The target is a cyclic nucleotide-binding domain-containing protein from Capnocytophaga.

Target sequence: MLLNYFSSLTPLTEKESALIDSLFVERTFRKRETLWQEGDPCKYFYFVEEGCLKLYKVDDKGGEHIFQFATENHWLTDMRSFQEKTPSLLTAEALEETSTRAITLENLNRLYEEIPALNLVFRKLSERNQQVLQDRILELLSGSAQDCYVSFSKHYPQLIHRLPQTQIAAFLGITPEFFSKMKAQLLRQ

Starting minibinder sequence: MSEEEYKKRSNITNELNQALILILYIVQRYMTKDPDEATEEEKEKSREIKREVLKILKLIQKL

A model of the two together, with the target as the first chain:
Amino acid sequence: MLLNYFSSLTPLTEKESALIDSLFVERTFRKRETLWQEGDPCKYFYFVEEGCLKLYKVDDKGGEHIFQFATENHWLTDMRSFQEKTPSLLTAEALEETSTRAITLENLNRLYEEIPALNLVFRKLSERNQQVLQDRILELLSGSAQDCYVSFSKHYPQLIHRLPQTQIAAFLGITPEFFSKMKAQLLRQ
Amino acid sequence: MSEEEYKKRSNITNELNQALILILYIVQRYMTKDPDEATEEEKEKSREIKREVLKILKLIQKL
């Protein structure tokens, strides 16, 4: 899982693999357990071994806005809070029983020093996340709810039938009722 | 690219990711996706947010 993720992106020696494995700790979460809450620091960068996480914020009317899902082989953190050791503006929560491998900033910096190729791996991850966020904002501004759902399906194909409709609607930025109407129209085409 | 220039670009990317999440929140919270259920005031607010967010995204693309 974690080692396979890294080795698929860069060659690793046995010593390098052992170092990675020693610096990532196992952290498990029950369904609906938070990894951190808004107002708390995010102390780890998480890799999902099995399960599903969401990154979200609740607005002043109690509405939930989901910015990211992370399932197997995905990463999740609040990068500013993690790097600056400041309170997060976001909450992370397990949508199902989830096992992760997690690393502190100190140990991640040690990995960068010992395995310089990992700098490029994580830089590319951050750059891809930036592009995904920009594309998603552009789709919300100019695309229909239907376009946003199709894009969700391509980006998270494993989650379409795994997640409750209310969670998908919160990710798309629409009500569950509108989501149901939109899906009924899409299936008729 | 030097080590120092690489670290600077990575820091900028991470700051932009945080800003993009906040922009996404504003878009989701305040823009309407169902024009049949939106008031005219809500539609105008949505058009204003769209204009300002597009300006911001263009500036980010120049970085």

All structures and binding changes described here are computational predictions, not experimental observations.

## Design 1

Problem: The starting sequence is the first working design. What does N17D+L20F+D34L+K50P do to it?

Solution: The result is expected to be a much weaker binder. Asp17 loses the hydrogen bonds to the backbone of target Ser126 and Gln130, and Leu34 gives up target Phe178 and Lys181. Pro50 drops a hydrogen bond to target Leu141 and may distort the binder's second helix. Phe20 keeps leucine's partners, though no edit's share of the loss can be separated.

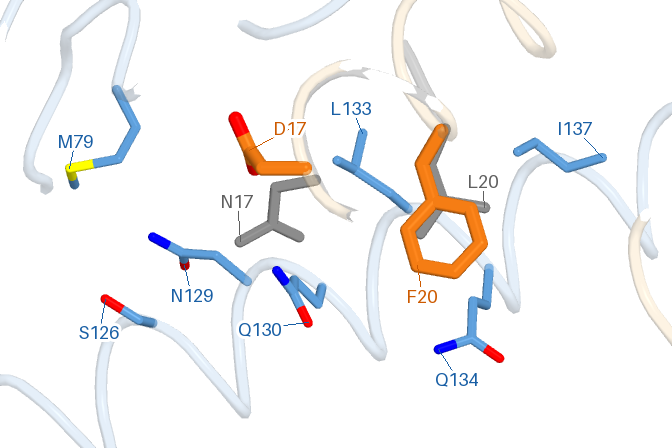
L20F and N17D near target Ser126, Gln130 and Leu133, with old side chains gray, new ones orange and target residues blue. Only one of the repeated predictions is pictured each time, with dashes for its possible hydrogen bonds; only those that persist from model to model count as bonds in the text.

## Design 2

Problem: How does L20M+Y25F+R29E+D34S compare with the working design?

Solution: It is expected to be a weaker binder. Arg29 forms salt bridges with target Asp59 and Asp60, whereas Glu29 puts a probably repulsive charge beside Asp59. Met20 loses target Gln130, Phe25 trades target Asp59 for Leu90, and Ser34 cannot pair its charge with target Lys181 as aspartate does, being neutral.

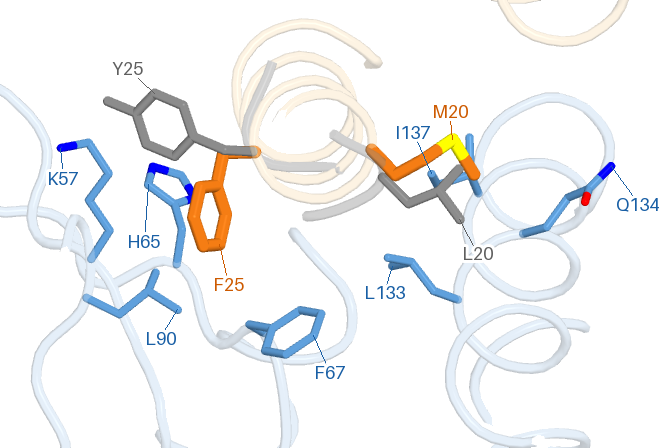
Y25F and L20M with target Lys57, Phe67, Leu90 and Leu133.

## Design 3

Problem: What follows from E15D+L16I+Q28L+M31K?

Solution: This is expected to be a stronger binder, and it becomes the working design. Leu28 exchanges a hydrogen bond to the backbone of target Phe171 for packing against His65, Phe67 and Leu140. Lys31 leaves target Leu141 for Leu140 and bonds to the backbone of Gly173. Ile16 stays against target Gln130, while the shorter Asp15 loses the salt bridge to target Arg80. Covering a largely nonpolar patch with leucine plausibly helps, but the four edits arrive together.

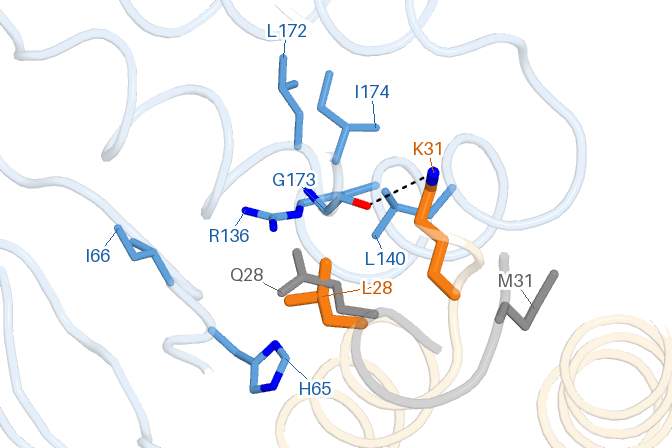
Q28L and M31K beside target His65, Leu140 and Gly173.

## Design 4

Problem: How does the new working design respond to N17M+Q18I+Y25L?

Solution: A much weaker binder is expected, and its pose shifts. Met17 gains nonpolar contacts but cannot make asparagine's hydrogen bonds to the target backbone, which may help position the first helix. Ile18 moves from target Arg80 to Phe67, and Leu25 leaves the target surface around Lys57 and His65 for Leu140.

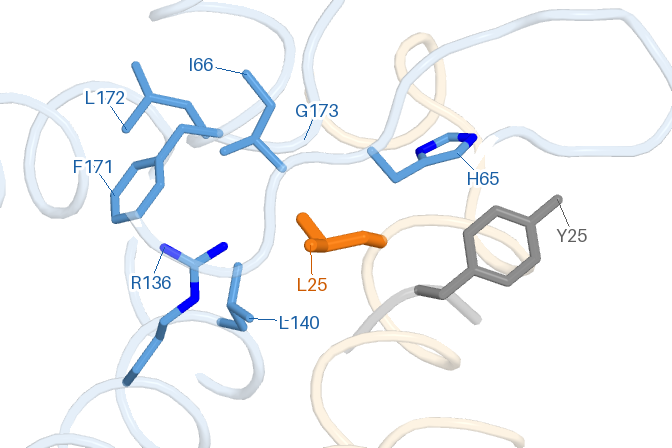
Y25L near target His65 and Leu140, with the old binder overlaid on the new pose.

## Design 5

Problem: What is the effect of I16L+K33E+D36G?

Solution: The design is expected to be a weaker binder. Gly36 loses aspartate's salt bridge to target Lys181 and may loosen the binder's loop, where Asp34 also leaves target Phe178. Leu16 keeps target Gln130, and Glu33 retains target Ile174 and Thr175 despite its reversed charge.

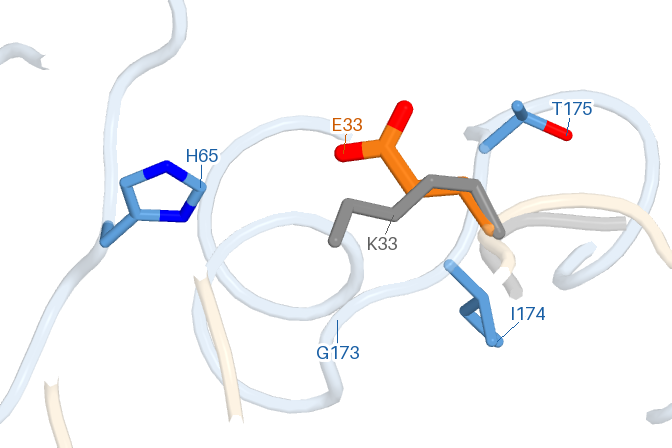
K33E beside target Gly173, Ile174 and Thr175.

## Design 6

Problem: Where does K33R+P35E+K50E+I60L lead?

Solution: It gives what is expected to be a weaker binder. Arg33 finds hydrogen bonds to the backbone of target Leu172 and Gly173 but surrenders the main-chain bond with Thr175. Glu35 loses proline's packing against target Phe178, and Glu50 no longer hydrogen-bonds to target Leu141. These losses may outweigh the new bonds. Position 60 has little target contact to lose.

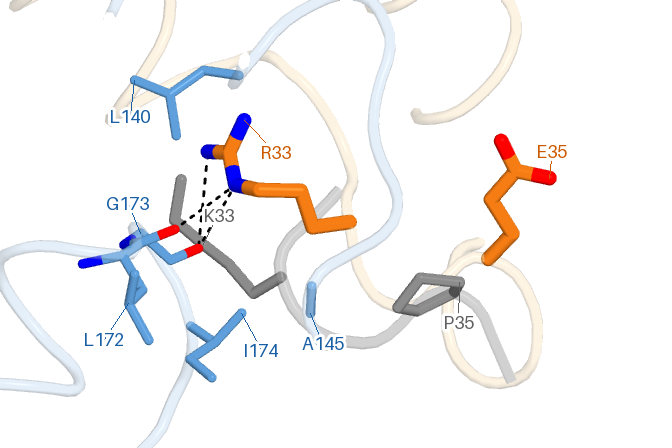
K33R and P35E with target Leu140, Leu172 and Gly173, the old binder superimposed on the new pose.

## Design 7

Problem: What happens with Y6E+S10A+P35L+K50A?

Solution: Predicted binding is about the same, so the working design stays. Glu6 adds a salt bridge to target Arg123, and Ala10 settles against that residue. Leu35 takes over proline's contact with target Phe178. Ala50 still touches target Leu141 without lysine's hydrogen bond, suggesting that this bond is dispensable or its loss is offset.

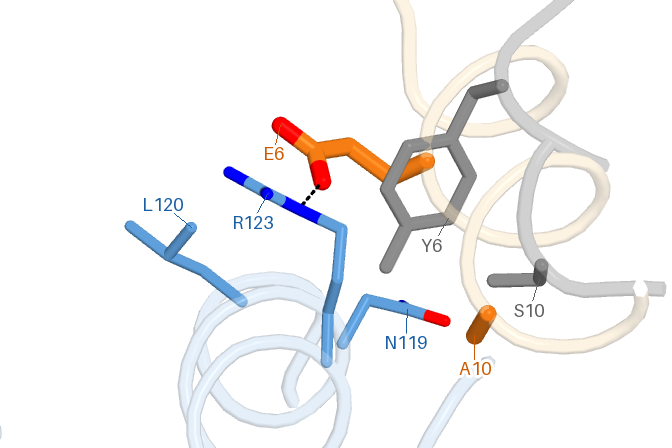
Y6E and S10A near target Asn119, Leu120 and Arg123.

## Design 8

Problem: How does I16A+L20V+D36N fare?

Solution: It is expected to be a weaker binder. The smaller Ala16 only grazes target Gln130, and Val20 no longer reaches target Gln130 or Ile137. Neutral Asn36 loses the salt bridge to target Lys181. Thinner packing and the missing charge pair could both contribute.

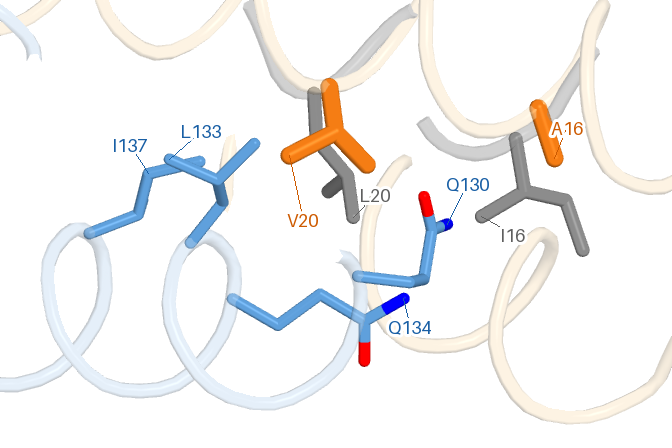
L20V and I16A facing target Gln130, Leu133, Gln134 and Ile137.

## Design 9

Problem: What comes of Y6E+R29K+K31H?

Solution: A binder of similar strength is expected, and the edits are not kept. Glu6 again pairs with target Arg123, while Lys29 keeps a salt bridge to target Asp60 but not Asp59. His31 bonds to the backbone of target Leu140 instead of Gly173, and binder Lys33 swaps target Thr175 for Leu140 and Gly143. The loop seems to have more than one workable arrangement.

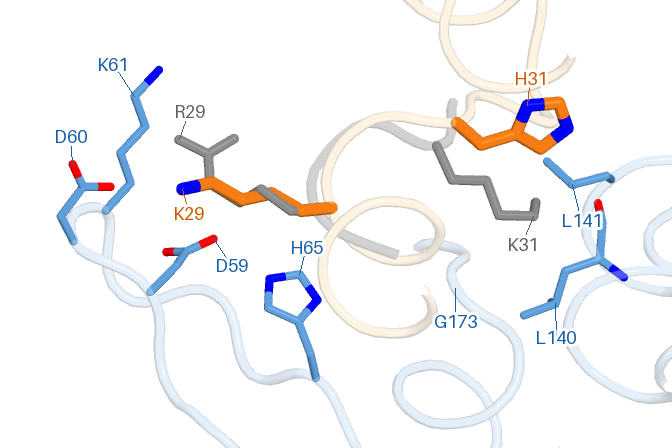
R29K and K31H with target Asp59, Asp60, Leu140 and Gly173.

## Design 10

Problem: What does N17M+Y25Q+K33E do?

Solution: The outcome is expected to be a weaker binder. Met17 forfeits the hydrogen bonds to target Ser126 and Gln130. Gln25 replaces tyrosine's broad packing with hydrogen bonds to target His65 and Phe171, and Glu33 loses the main-chain bond to target Thr175. The pose shifts, as in Design 4, but both designs alter positions 17 and 25 together, leaving the cause unresolved.

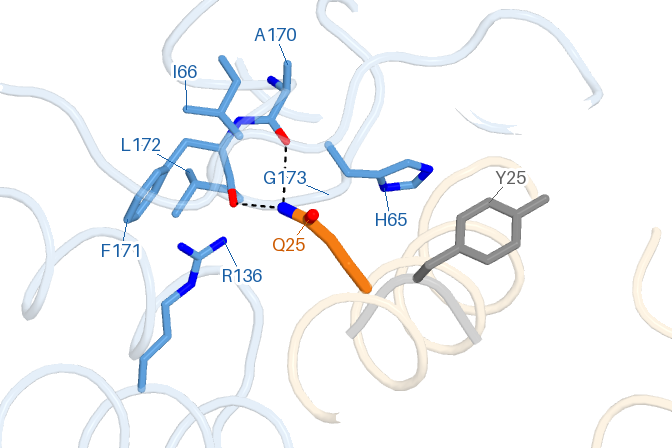
Y25Q near target His65, Phe171 and Gly173, with the old binder laid over the new pose.

## Design 11

Problem: How does L22A+K33W+V53F affect the working design?

Solution: It is expected to become a much weaker binder. Trp33 spreads across target Leu140, Ala145, Cys148, Ile174 and Phe178, yet loses the bond to Thr175. Binder Pro35 and Asp36 lose target Phe178 and Lys181, so the bulky ring may displace the loop. Phe53 keeps target Leu141, and Ala22 gives up only a marginal contact.

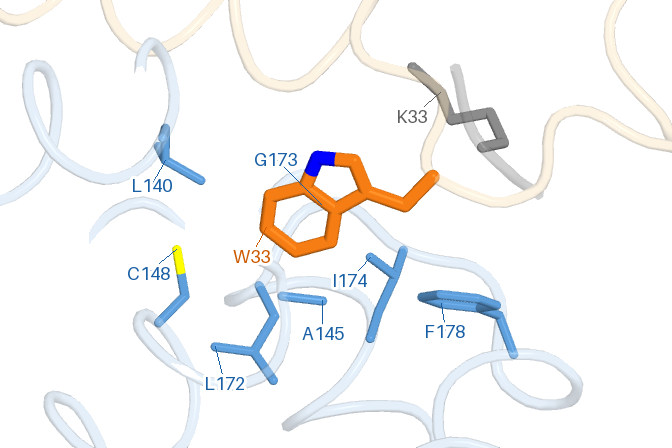
K33W among target Leu140, Cys148, Ile174 and Phe178, with the old binder overlaid on the new pose.

## Design 12

Problem: What results from Y6F+Y25D+R29K+D36E?

Solution: This is expected to be a comparable binder, and the working design is unchanged. Phe6 extends from target Arg123 to Asn119 and Leu120. Asp25 packs less widely than tyrosine but forms a salt bridge with target Lys57 and a hydrogen bond with His65. Glu36 preserves the pairing with target Lys181, while Lys29 loses arginine's salt bridges. Gains and losses may cancel.

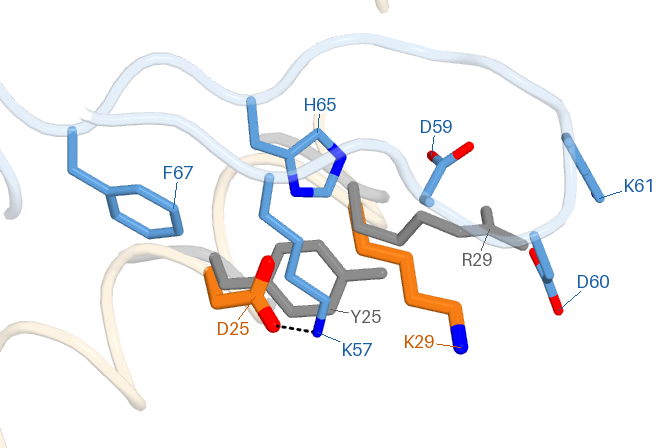
Y25D and R29K beside target Lys57, Asp59, His65 and Phe67.

## Design 13

Problem: How does L20Q+K33I+L57G turn out?

Solution: A much weaker binder is expected. Gln20 bonds to the backbone of target Gln130 but brings a polar group against nonpolar Leu133 and Ile137. Gly57 abandons target Leu138 and may destabilize the binder's second helix. Ile33 loses the main-chain bond to target Thr175, and binder Asp36 separates from target Lys181.

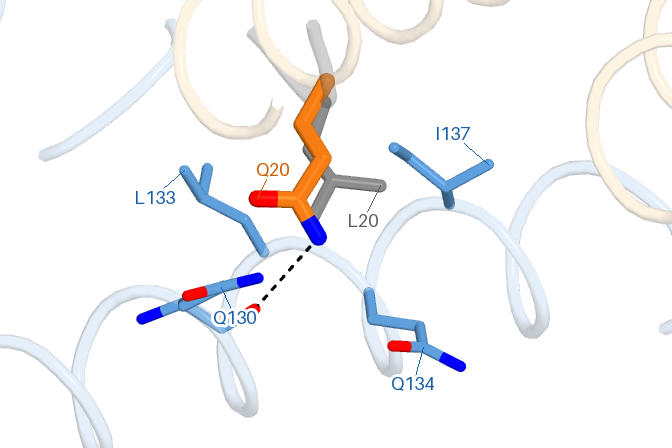
L20Q with target Gln130, Leu133, Gln134 and Ile137.

## Design 14

Problem: What is the outcome of Y6F+T13I+S46F?

Solution: The design is expected to be a stronger binder and takes over as the working design. Phe6 adds target Asn119 and Leu120, and Ile13 reaches target Arg123 while keeping Ser126 and Glu127. Phe46 meets target Leu141, where serine has no lasting contact. Broader nonpolar packing is a likely reason, though no edit is isolated, and Phe6 makes the same contacts in Design 12 without a net gain.

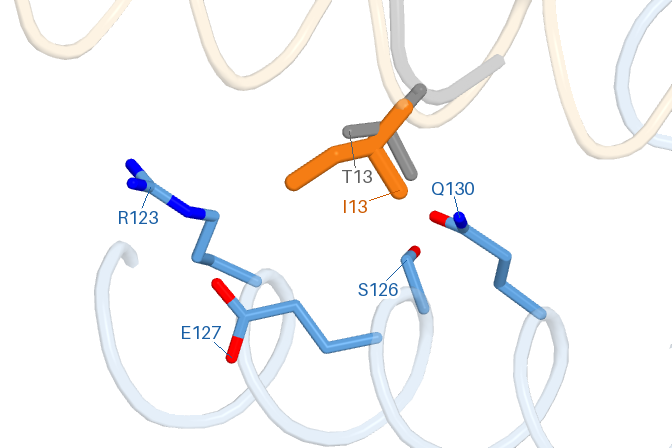
T13I beside target Arg123, Ser126 and Glu127.

## Design 15

Problem: How does N14E+R29Y+L57F compare with this working design?

Solution: It is expected to be about as strong a binder and is not carried forward. Glu14 rests against target Met79, and Phe57 extends from target Leu138 to Gln134 and Ile137. Tyr29 replaces arginine's salt bridges with a hydrogen bond to target Asp60, and binder Leu54 loses target Leu141, perhaps offsetting the added packing.

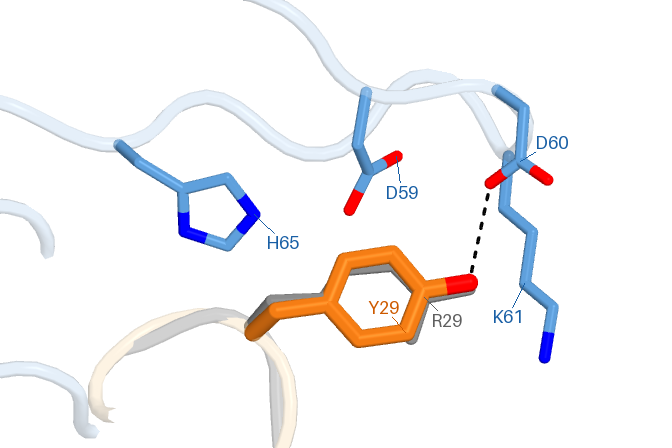
R29Y near target Asp59, Asp60, Lys61 and His65.

## Design 16

Problem: What does M1E+Q18H+L57F bring?

Solution: Expected binding is essentially unchanged, and the working design stays. Glu1 forms a salt bridge with target Arg123, and His18 keeps glutamine's contact with target Arg80. Phe57 again reaches farther while binder Leu54 loses target Leu141, suggesting that the ring mostly redistributes packing.

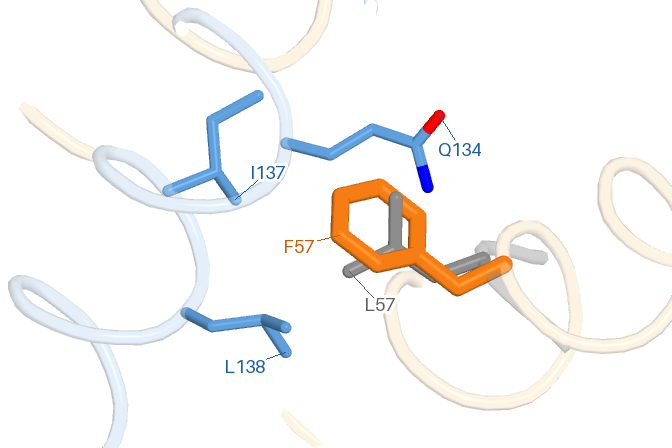
L57F against target Gln134, Ile137 and Leu138.

## Design 17

Problem: What happens with R9Y+L20M+I21M?

Solution: This is expected to be a weaker binder. Tyr9 removes a like charge beside target Arg123 and hydrogen-bonds to Glu127. However, Met20 loses target Gln130, as in Design 2, and Met21 trades target Leu90 for Phe67. Flexible methionines may fit this surface less snugly than the branched side chains they replace.

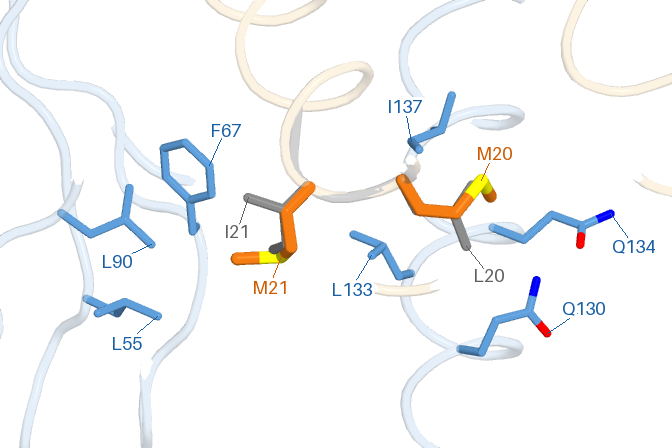
L20M and I21M with target Phe67, Leu90, Gln130 and Leu133.

## The final design

The best overall is Design 14, which carries Y6F+T13I+E15D+L16I+Q28L+M31K+S46F and is expected to be a much stronger binder than the start.

Final sequence: MSEEEFKKRSNIINDINQALILILYIVLRYKTKDPDEATEEEKEKFREIKREVLKILKLIQKL

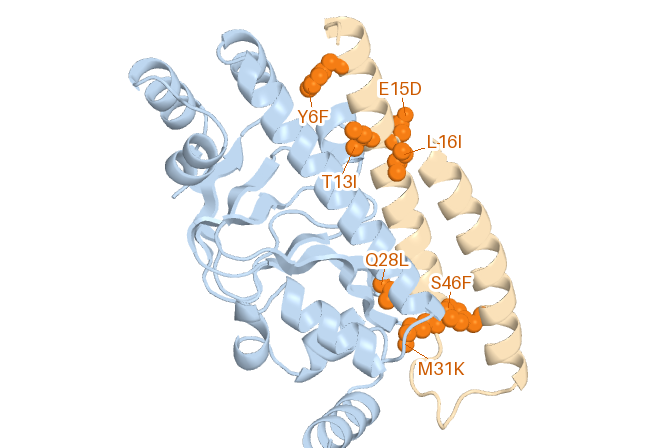
The final complex, with the target pale blue, the binder pale orange and side chains that differ from the start as orange spheres.

## What the target wants

The predictions favor a nonpolar binder face along the target helix bearing Leu133, Ile137, Leu140 and Leu141. Binder Leu20, Ile21, Ile23, Leu24, Val27 and Leu28 form its center, supported by Phe46, Val53, Leu54 and Leu57. Binder Phe6 and Ile13 extend the packing around target Arg123.

Among polar contacts, they favor binder Asn17 bonding to the target backbone, Lys33 lying along target Ile174 and Thr175, and an acidic residue at binder position 36 facing target Lys181. Binder position 25 appears to accept tyrosine or aspartate beside target Lys57, and position 29 arginine, lysine or tyrosine.

Because edits always come in groups, individual preferences remain inferences. Still, every design that replaces binder Asn17, Leu20 or Lys33 is expected to be a weaker binder, even when new contacts appear. The predictions also argue against an acidic side chain at binder position 29, proline or glycine in the second helix, and loop edits that give up target Phe178 and Lys181.